# Reading an interface: minibinder variants against a Thermoproteaceae protein

The surface this binder covers spans two helices and nearby loops and strand, mixing hydrophobic side chains with charged ones. It belongs to a polymerase nucleotidyl transferase domain-containing protein from Thermoproteaceae.

Target sequence: MSREFIELLKRKAEERERIIKNLDDYLMRIKEAARELDPKARVVLFGSFARGNPRPDSDIDILVITDAWRKAEMIVHISERVGGVGIFEIHVATTEEYENWYMQFIDAYREV

The binder has 64 residues and two helices.

Starting sequence: NFSPATIRYLKLLIKEMIEEIEKGSRIPEEDSEEEKELHISLVNKLSRKYIMKILNIIRDAKNQ

Here is the predicted structure of the unmutated complex.
């Protein structure tokens, strides 16, 4: 395995570890970024990290609830401001989509 | 057509994936066959993450 590829794997693992160790800070930064576009945006952590049983390769599942902004615009804005593109899985839903779809499938969550 | 925001997000994902492919494509000739197979498996695993995100974006664009 090449030294360059090993260094890439190490850098990604270190970034992931830093995000997990400081998750509350990153969640607040995601909420702040979302609210720059929609002051009423809500942010929800769900999935394995909310359940407390993440696997070593689990993404961090984030739901942004907004009625005011297009999904792609919200996702790219947060991604550019906060980073963690390969680590956070950012979903965007309207209030209606949240109530009709996500709440049926979310077994554990934490609103930020 | 993709919106400007969608194009920006695709660029972020593609940039991450390109770095993985560039660094992962250099498989040392002296590695054993087992080491080479592990190397390829890891590259595929990392790239699959970004590929799935890109495919989801494309599906969303087709549905609208």
């Amino acid at each position: 395995m090449s030294r360059e590829f090993i260094e890439l794997l190490k850098r990604k693992a270190e970034e992931r570890e830093r995000i997990i160790k400081n998750l509350d800070d990153y969640l607040m930064r995601i909420k702040e970024a979302a609210r720059e576009l929609d002051p009423k945006a809500r942010v929800v952590l769900f999935g394995s990290f909310a359940r407390g049983n993440p696997r070593p390769d689990s993404d961090i599942d984030i739901l942004v609830i907004t009625d005011a902004w297009r999904k792609a615009e919200m996702i790219v804005h947060i991604s550019e401001r906060v980073g963690g593109v390969g680590i956070f899985e950012i979903h965007v839903a309207t209030t209606e989509e949240y109530e009709n779809w996500y709440m049926q499938f979310i077994d554990a969550y934490r609103e930020v | 057509n993709f919106s400007p925001a969608t194009i920006r997000y695709l660029k972020l994902l593609i940039k991450e994936m390109i770095e993985e492919i560039e660094k992962g494509s250099r498989i040392p000739e002296e590695d054993s066959e087992e080491e080479k197979e592990l190397h390829i498996s890891l590259v595929n695993k990392l790239s699959r993450k970004y590929i799935m995100k890109i495919l989801n974006i494309i599906r969303d664009a087709k549905n609208q």

Every structure and binding outcome here is a computational prediction, not a measurement. Each design is built on, and compared with, the template, meaning the best design so far.

## L38→M

Binder L38, in helix 2, rests against target M1. What happens to binding with methionine in its place?

Prediction: Binding stays about the same, and the template stands. M38 makes no lasting contact with the target, which suggests that the leucine's contact is dispensable.

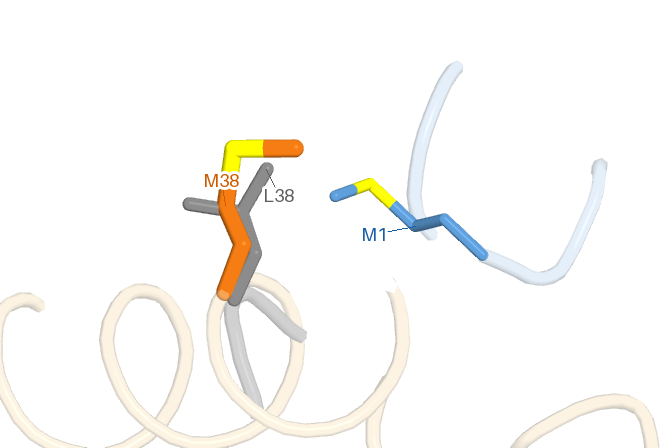
L38→M beside target M1, with the old side chain gray, the new one orange and target residues blue. Here and below, any dashes link polar atoms that lie close in one sampled model; the text counts only contacts that most of the models share.

## A5→S

Binder A5, in helix 1, sits against target A72 and E73. Is binding tighter or looser with serine?

Prediction: Neither, really. S5 only grazes target V76 and E80, while contacts shift elsewhere, including a new hydrogen bond from binder Y9 to target S79. A small polar residue seems tolerable, but the template keeps alanine.

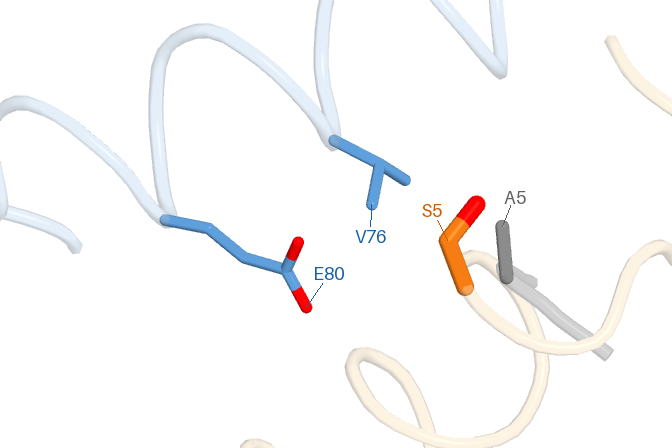
A5→S near target V76 and E80, with the old binder laid onto the new pose.

## R8→K/E20→D/Y50→P

Binder R8 touches target V76 and pairs with target E80. Binder E20 lies against target L8 and forms a salt bridge with target K12. In helix 2, binder Y50 hydrogen-bonds to that same lysine and touches target G86. What's the verdict on replacing all three?

Prediction: Strongly unfavourable, with much weaker binding. No reliable pose emerges. Proline probably disrupts helix 2, although the three effects cannot be separated.

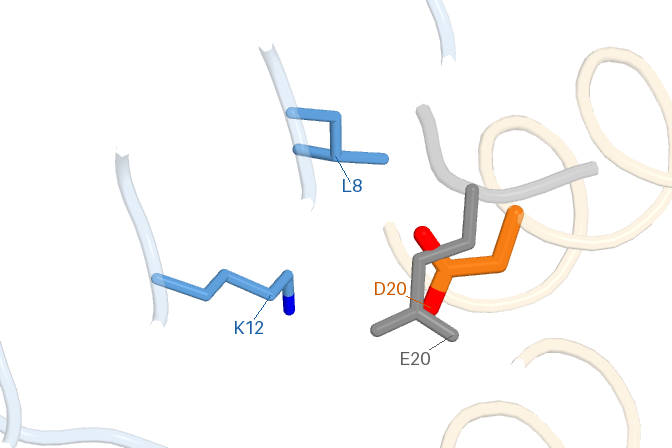
E20→D with target L8 and K12.

## S3→Y

Binder S3, in the opening loop, just brushes target A72. Does tyrosine help or harm binding?

Prediction: Neither, really. The ring finds no stable partner on the target, so its extra surface apparently goes unused.

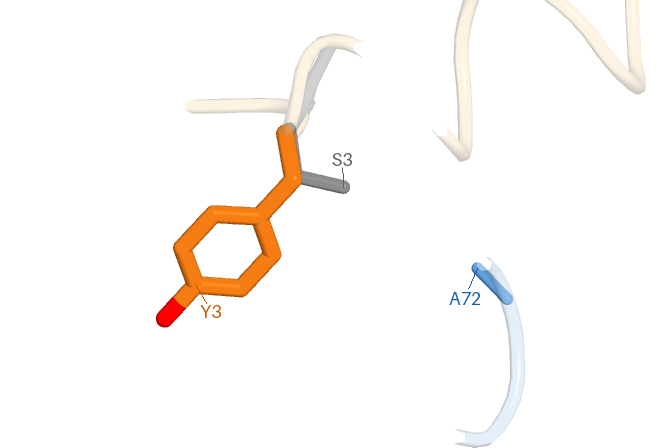
S3→Y near target A72.

## A5→L

Binder A5 meets target A72 and E73 with only a methyl group for a side chain. What happens to binding if it becomes leucine?

Prediction: Binding decreases, and the binder's placement becomes uncertain. Since serine is tolerated here, the likely problem is leucine's bulk.

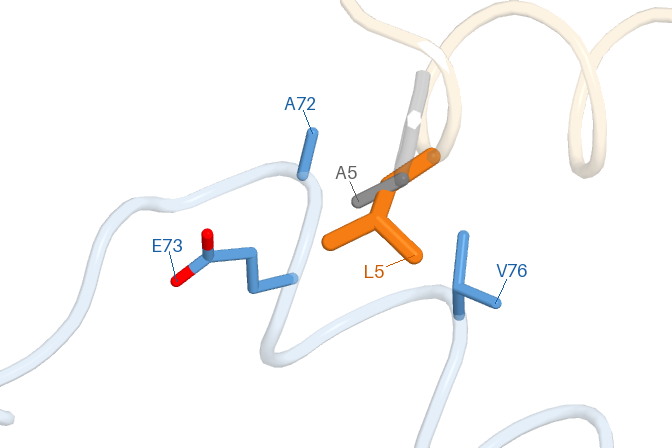
A5→L with target A72, E73 and V76.

## H39→E

Binder H39, in helix 2, lies against target M1 and F5. Is binding tighter or looser with glutamate?

Prediction: Much looser. There is no dependable pose to inspect, but a negative charge would plausibly be costly against these nonpolar side chains.

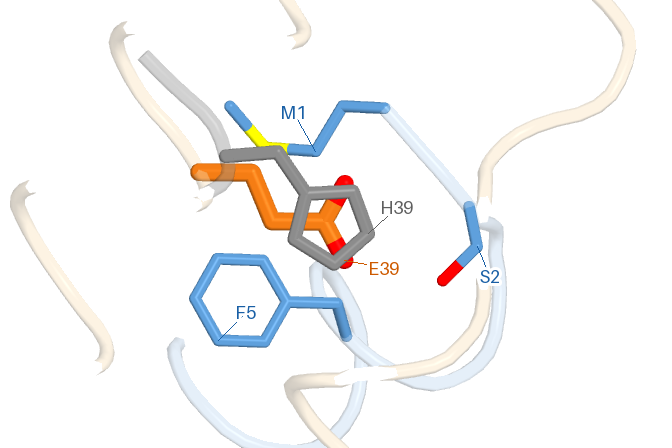
H39→E with target M1, S2 and F5.

## H39→M

The same binder histidine, touching target M1 and F5, now becomes methionine. What's the verdict?

Prediction: Unfavourable, with weaker binding, though the loss is smaller than with glutamate. The pose is again unresolved. Hydrophobicity alone seems insufficient in this setting, and the starting design remains the template.

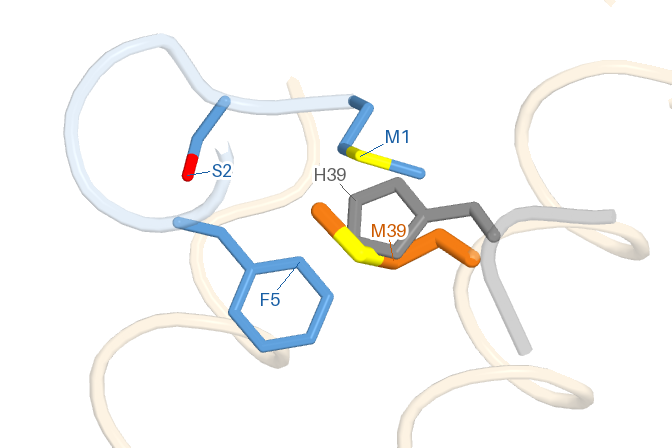
H39→M with target M1, S2 and F5.

## Y9→A

Binder Y9, in helix 1, covers target I75 and V76. Does trimming it to alanine help or harm binding?

Prediction: It harms binding, and the binder cannot be placed with confidence. A methyl group probably cannot cover the hydrophobic patch that the ring reaches.

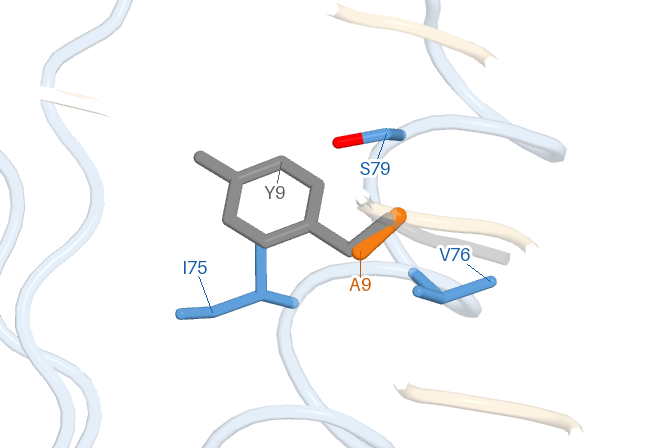
Y9→A with target I75, V76 and S79.

## E20→I

Binder E20, in helix 1, touches target L8 and K12 and forms a salt bridge with the lysine. What happens to binding with isoleucine here?

Prediction: Binding increases greatly, and this design becomes the template. I20 touches both residues without the salt bridge, while binder Y50 now meets target V85 and hydrogen-bonds to its backbone. Holding a carboxylate beside a leucine may cost more in lost hydration than the salt bridge repays.

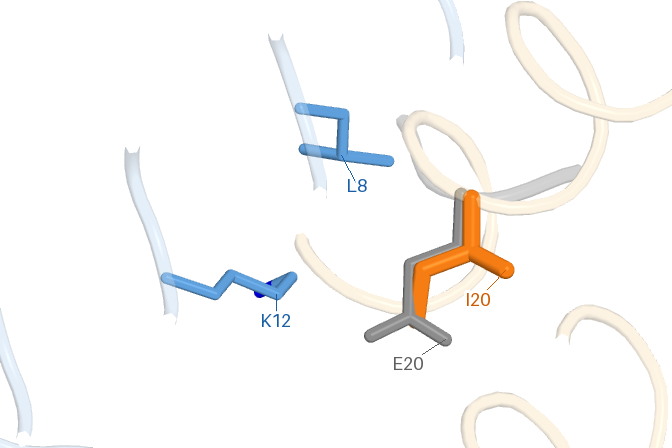
E20→I with target L8 and K12.

## V43→I

Binder V43, in helix 2, contacts target F5. Is binding tighter or looser with the slightly larger isoleucine?

Prediction: Neither, really, so valine stays. I43 still meets target F5. Binder I20 loses touch with target L8 and K12 at no evident cost, hinting that its benefit comes partly from removing the charge.

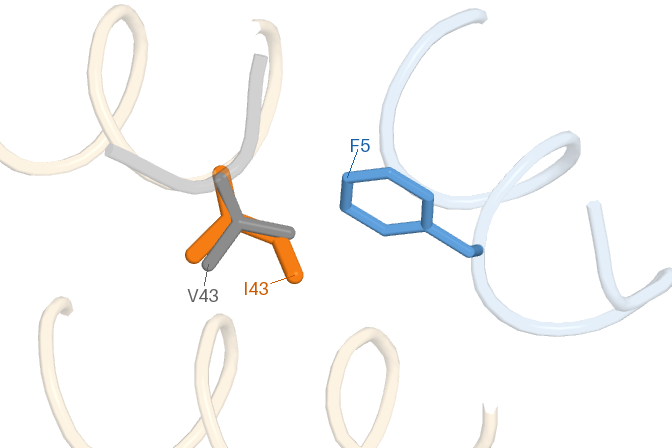
V43→I beside target F5.

## L12→Q/R26→K/H39→M

Binder L12, in helix 1, skims target V76, S79, E80 and V85. Binder R26, in the connecting loop, pairs with target E4, and binder H39 touches target M1 and F5. What's the verdict on these substitutions together?

Prediction: Neutral, with binding essentially unchanged and the template retained. Binder Q12 grazes target V85, while binder K26 and M39 preserve their predecessors' contacts. The earlier penalty for H39→M seems to depend on context, either the template or the accompanying substitutions.

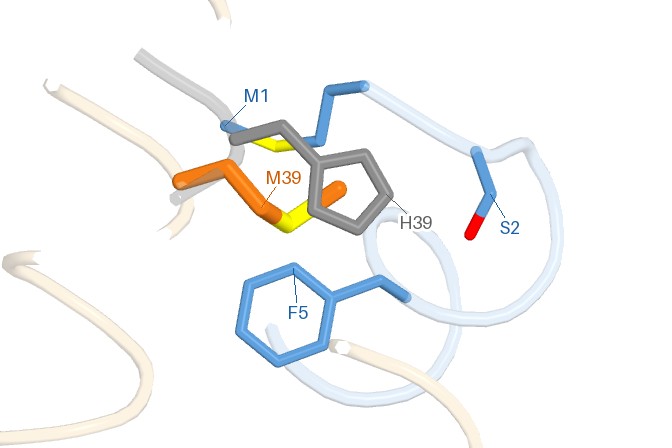
H39→M with target M1, S2 and F5.

## G24→Y

Binder G24, in helix 1, makes only glancing contact with target F5. Does tyrosine help or harm binding?

Prediction: It harms binding severely. Y24 reaches target E4, F5 and L8, but at the helix's other end, binder A5 and R8 lose packing contacts. The ring may act as a wedge where the chains approach closely, though the contacts alone do not explain so large a loss.

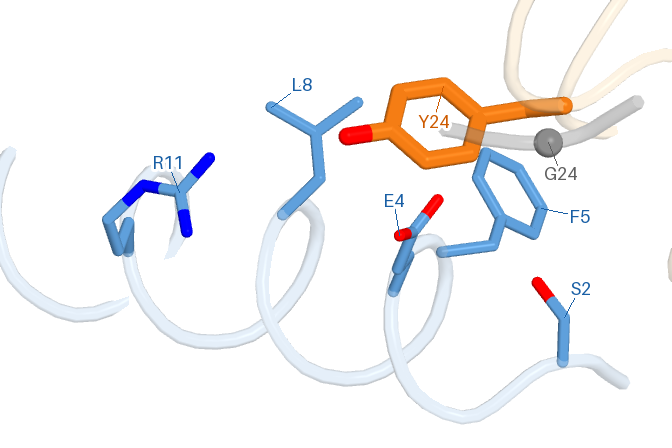
G24→Y with target S2, E4, F5, L8 and R11.

## K53→Q

In the template, binder K53 in helix 2 forms salt bridges with target D59 and E89. What happens to binding with glutamine?

Prediction: Binding decreases. Q53 loses both bridges and only brushes target G86 and F88, suggesting that this acidic patch favours a positive partner.

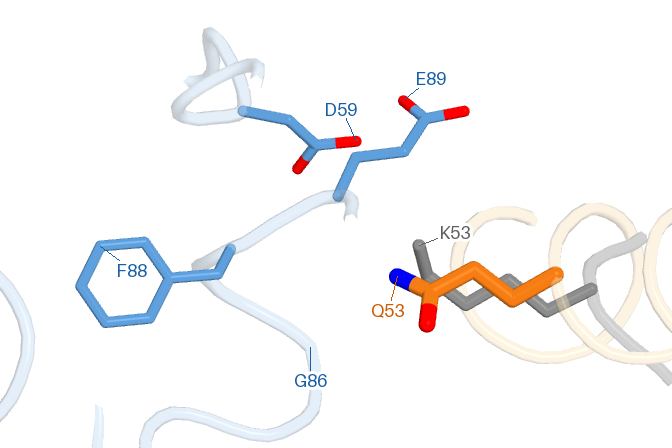
K53→Q with target D59, G86, F88 and E89.

## Y50→F

Binder Y50 rests on target V85 and G86 and hydrogen-bonds to the valine's backbone. Is binding tighter or looser with phenylalanine?

Prediction: Neither, really. F50 keeps the packing without the hydrogen bond, so the ring probably matters more than the hydroxyl. The template retains tyrosine.

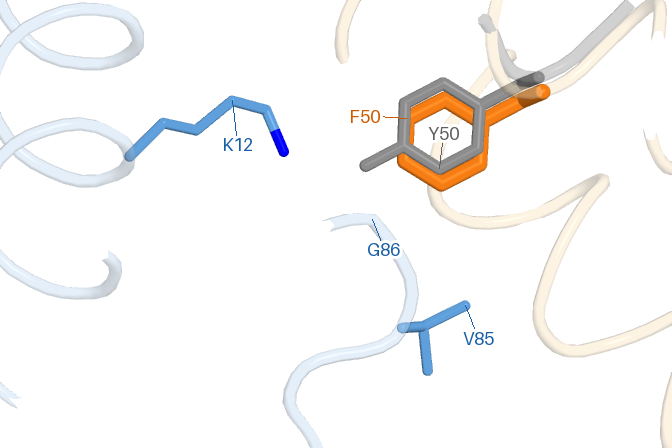
Y50→F with target K12, V85 and G86.

## D60→L

Binder D60, late in helix 2, has no persistent contact with the target. What's the verdict on leucine?

Prediction: Favourable. Binding improves, and D60→L joins E20→I in the template. L60 settles against target K71 and A72, and binder Y9 gains contacts while binder A5 and R8 lose some. Leucine likely extends the interface by covering the alanine and the lysine's hydrocarbon stem.

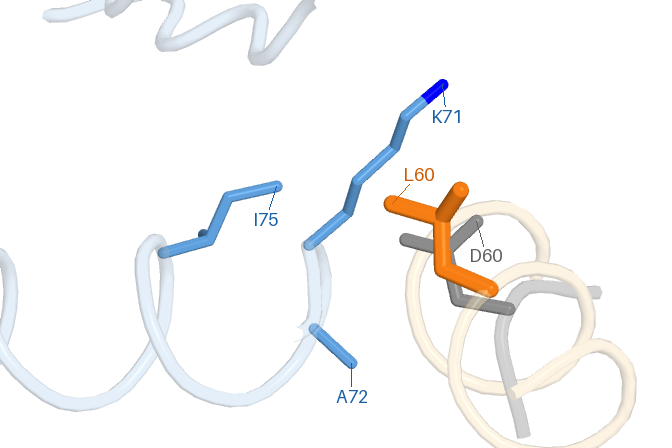
D60→L with target K71, A72 and I75, with the old binder laid onto the new pose.

## T6→I/H39→T/L42→I

Binder T6, in helix 1, lightly touches target V76, while binder H39 and L42, in helix 2, both contact target M1 and F5. Does this combination help or harm binding?

Prediction: It helps, and all three substitutions enter the template. Binder I6 meets target E73, binder T39 meets target F5, and binder I42 meets target F5 and L9. These compact, branched side chains may fit more snugly, but none can be credited individually.

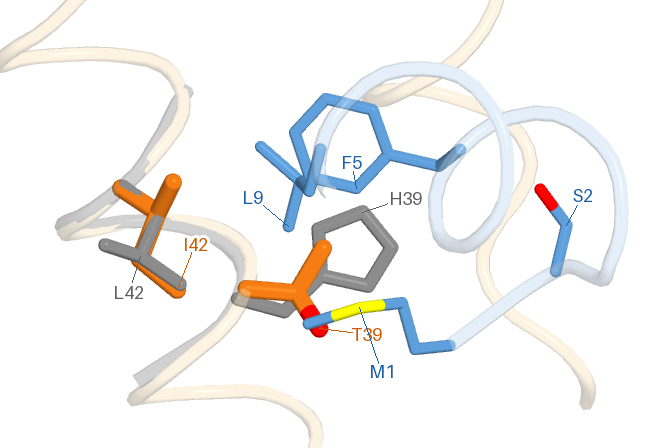
L42→I/H39→T with target M1, S2, F5 and L9.

## K49→R

Binder K49, in helix 2, pairs with target D59 and lies against target G86, hydrogen-bonding to its backbone. What happens to binding with arginine?

Prediction: Binding stays about the same, and lysine remains. R49 keeps only the salt bridge, which suggests that charge is the main contribution here.

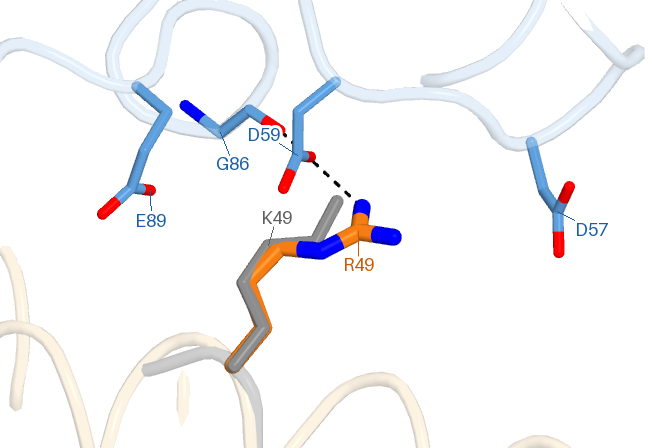
K49→R with target D57, D59, G86 and E89.

## T6→I/E20→I/H39→T/L42→I/D60→L

The best design overall carries these five substitutions. It is predicted to bind far better than the starting design, and its interface is modelled with confidence.

Final sequence: NFSPAIIRYLKLLIKEMIEIIEKGSRIPEEDSEEEKELTISIVNKLSRKYIMKILNIIRLAKNQ

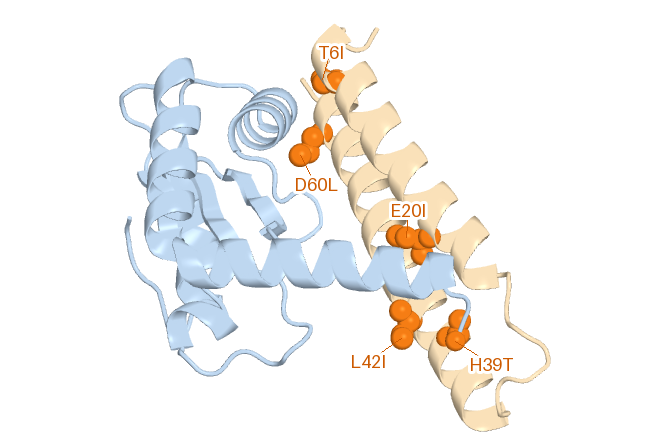
The whole final complex, with the target pale blue, the binder pale orange and side chains that differ from the start as orange spheres.

## What this target wants from a binder

The predictions favour uncharged, largely hydrophobic cover for target F5, L8, L9 and the stem of K12. Isoleucine at binder position 20 has the clearest support, while binder T39, I42 and V43 gather around target F5. Further along the interface, they favour aromatic rings at binder position 9, over target I75 and V76, and probably at binder position 50, together with leucine at binder position 60 against target K71 and A72.

Positive side chains appear to suit the acidic sites: binder positions 49 and 53 face target D59 and E89, and binder position 26 faces target E4.

The predictions argue against bulk at binder positions 5 and 24, glutamate at 20 or 39, and removing the ring at 9 or the charge at 53. Proline within helix 2 is also suspect, although it appears only alongside other substitutions.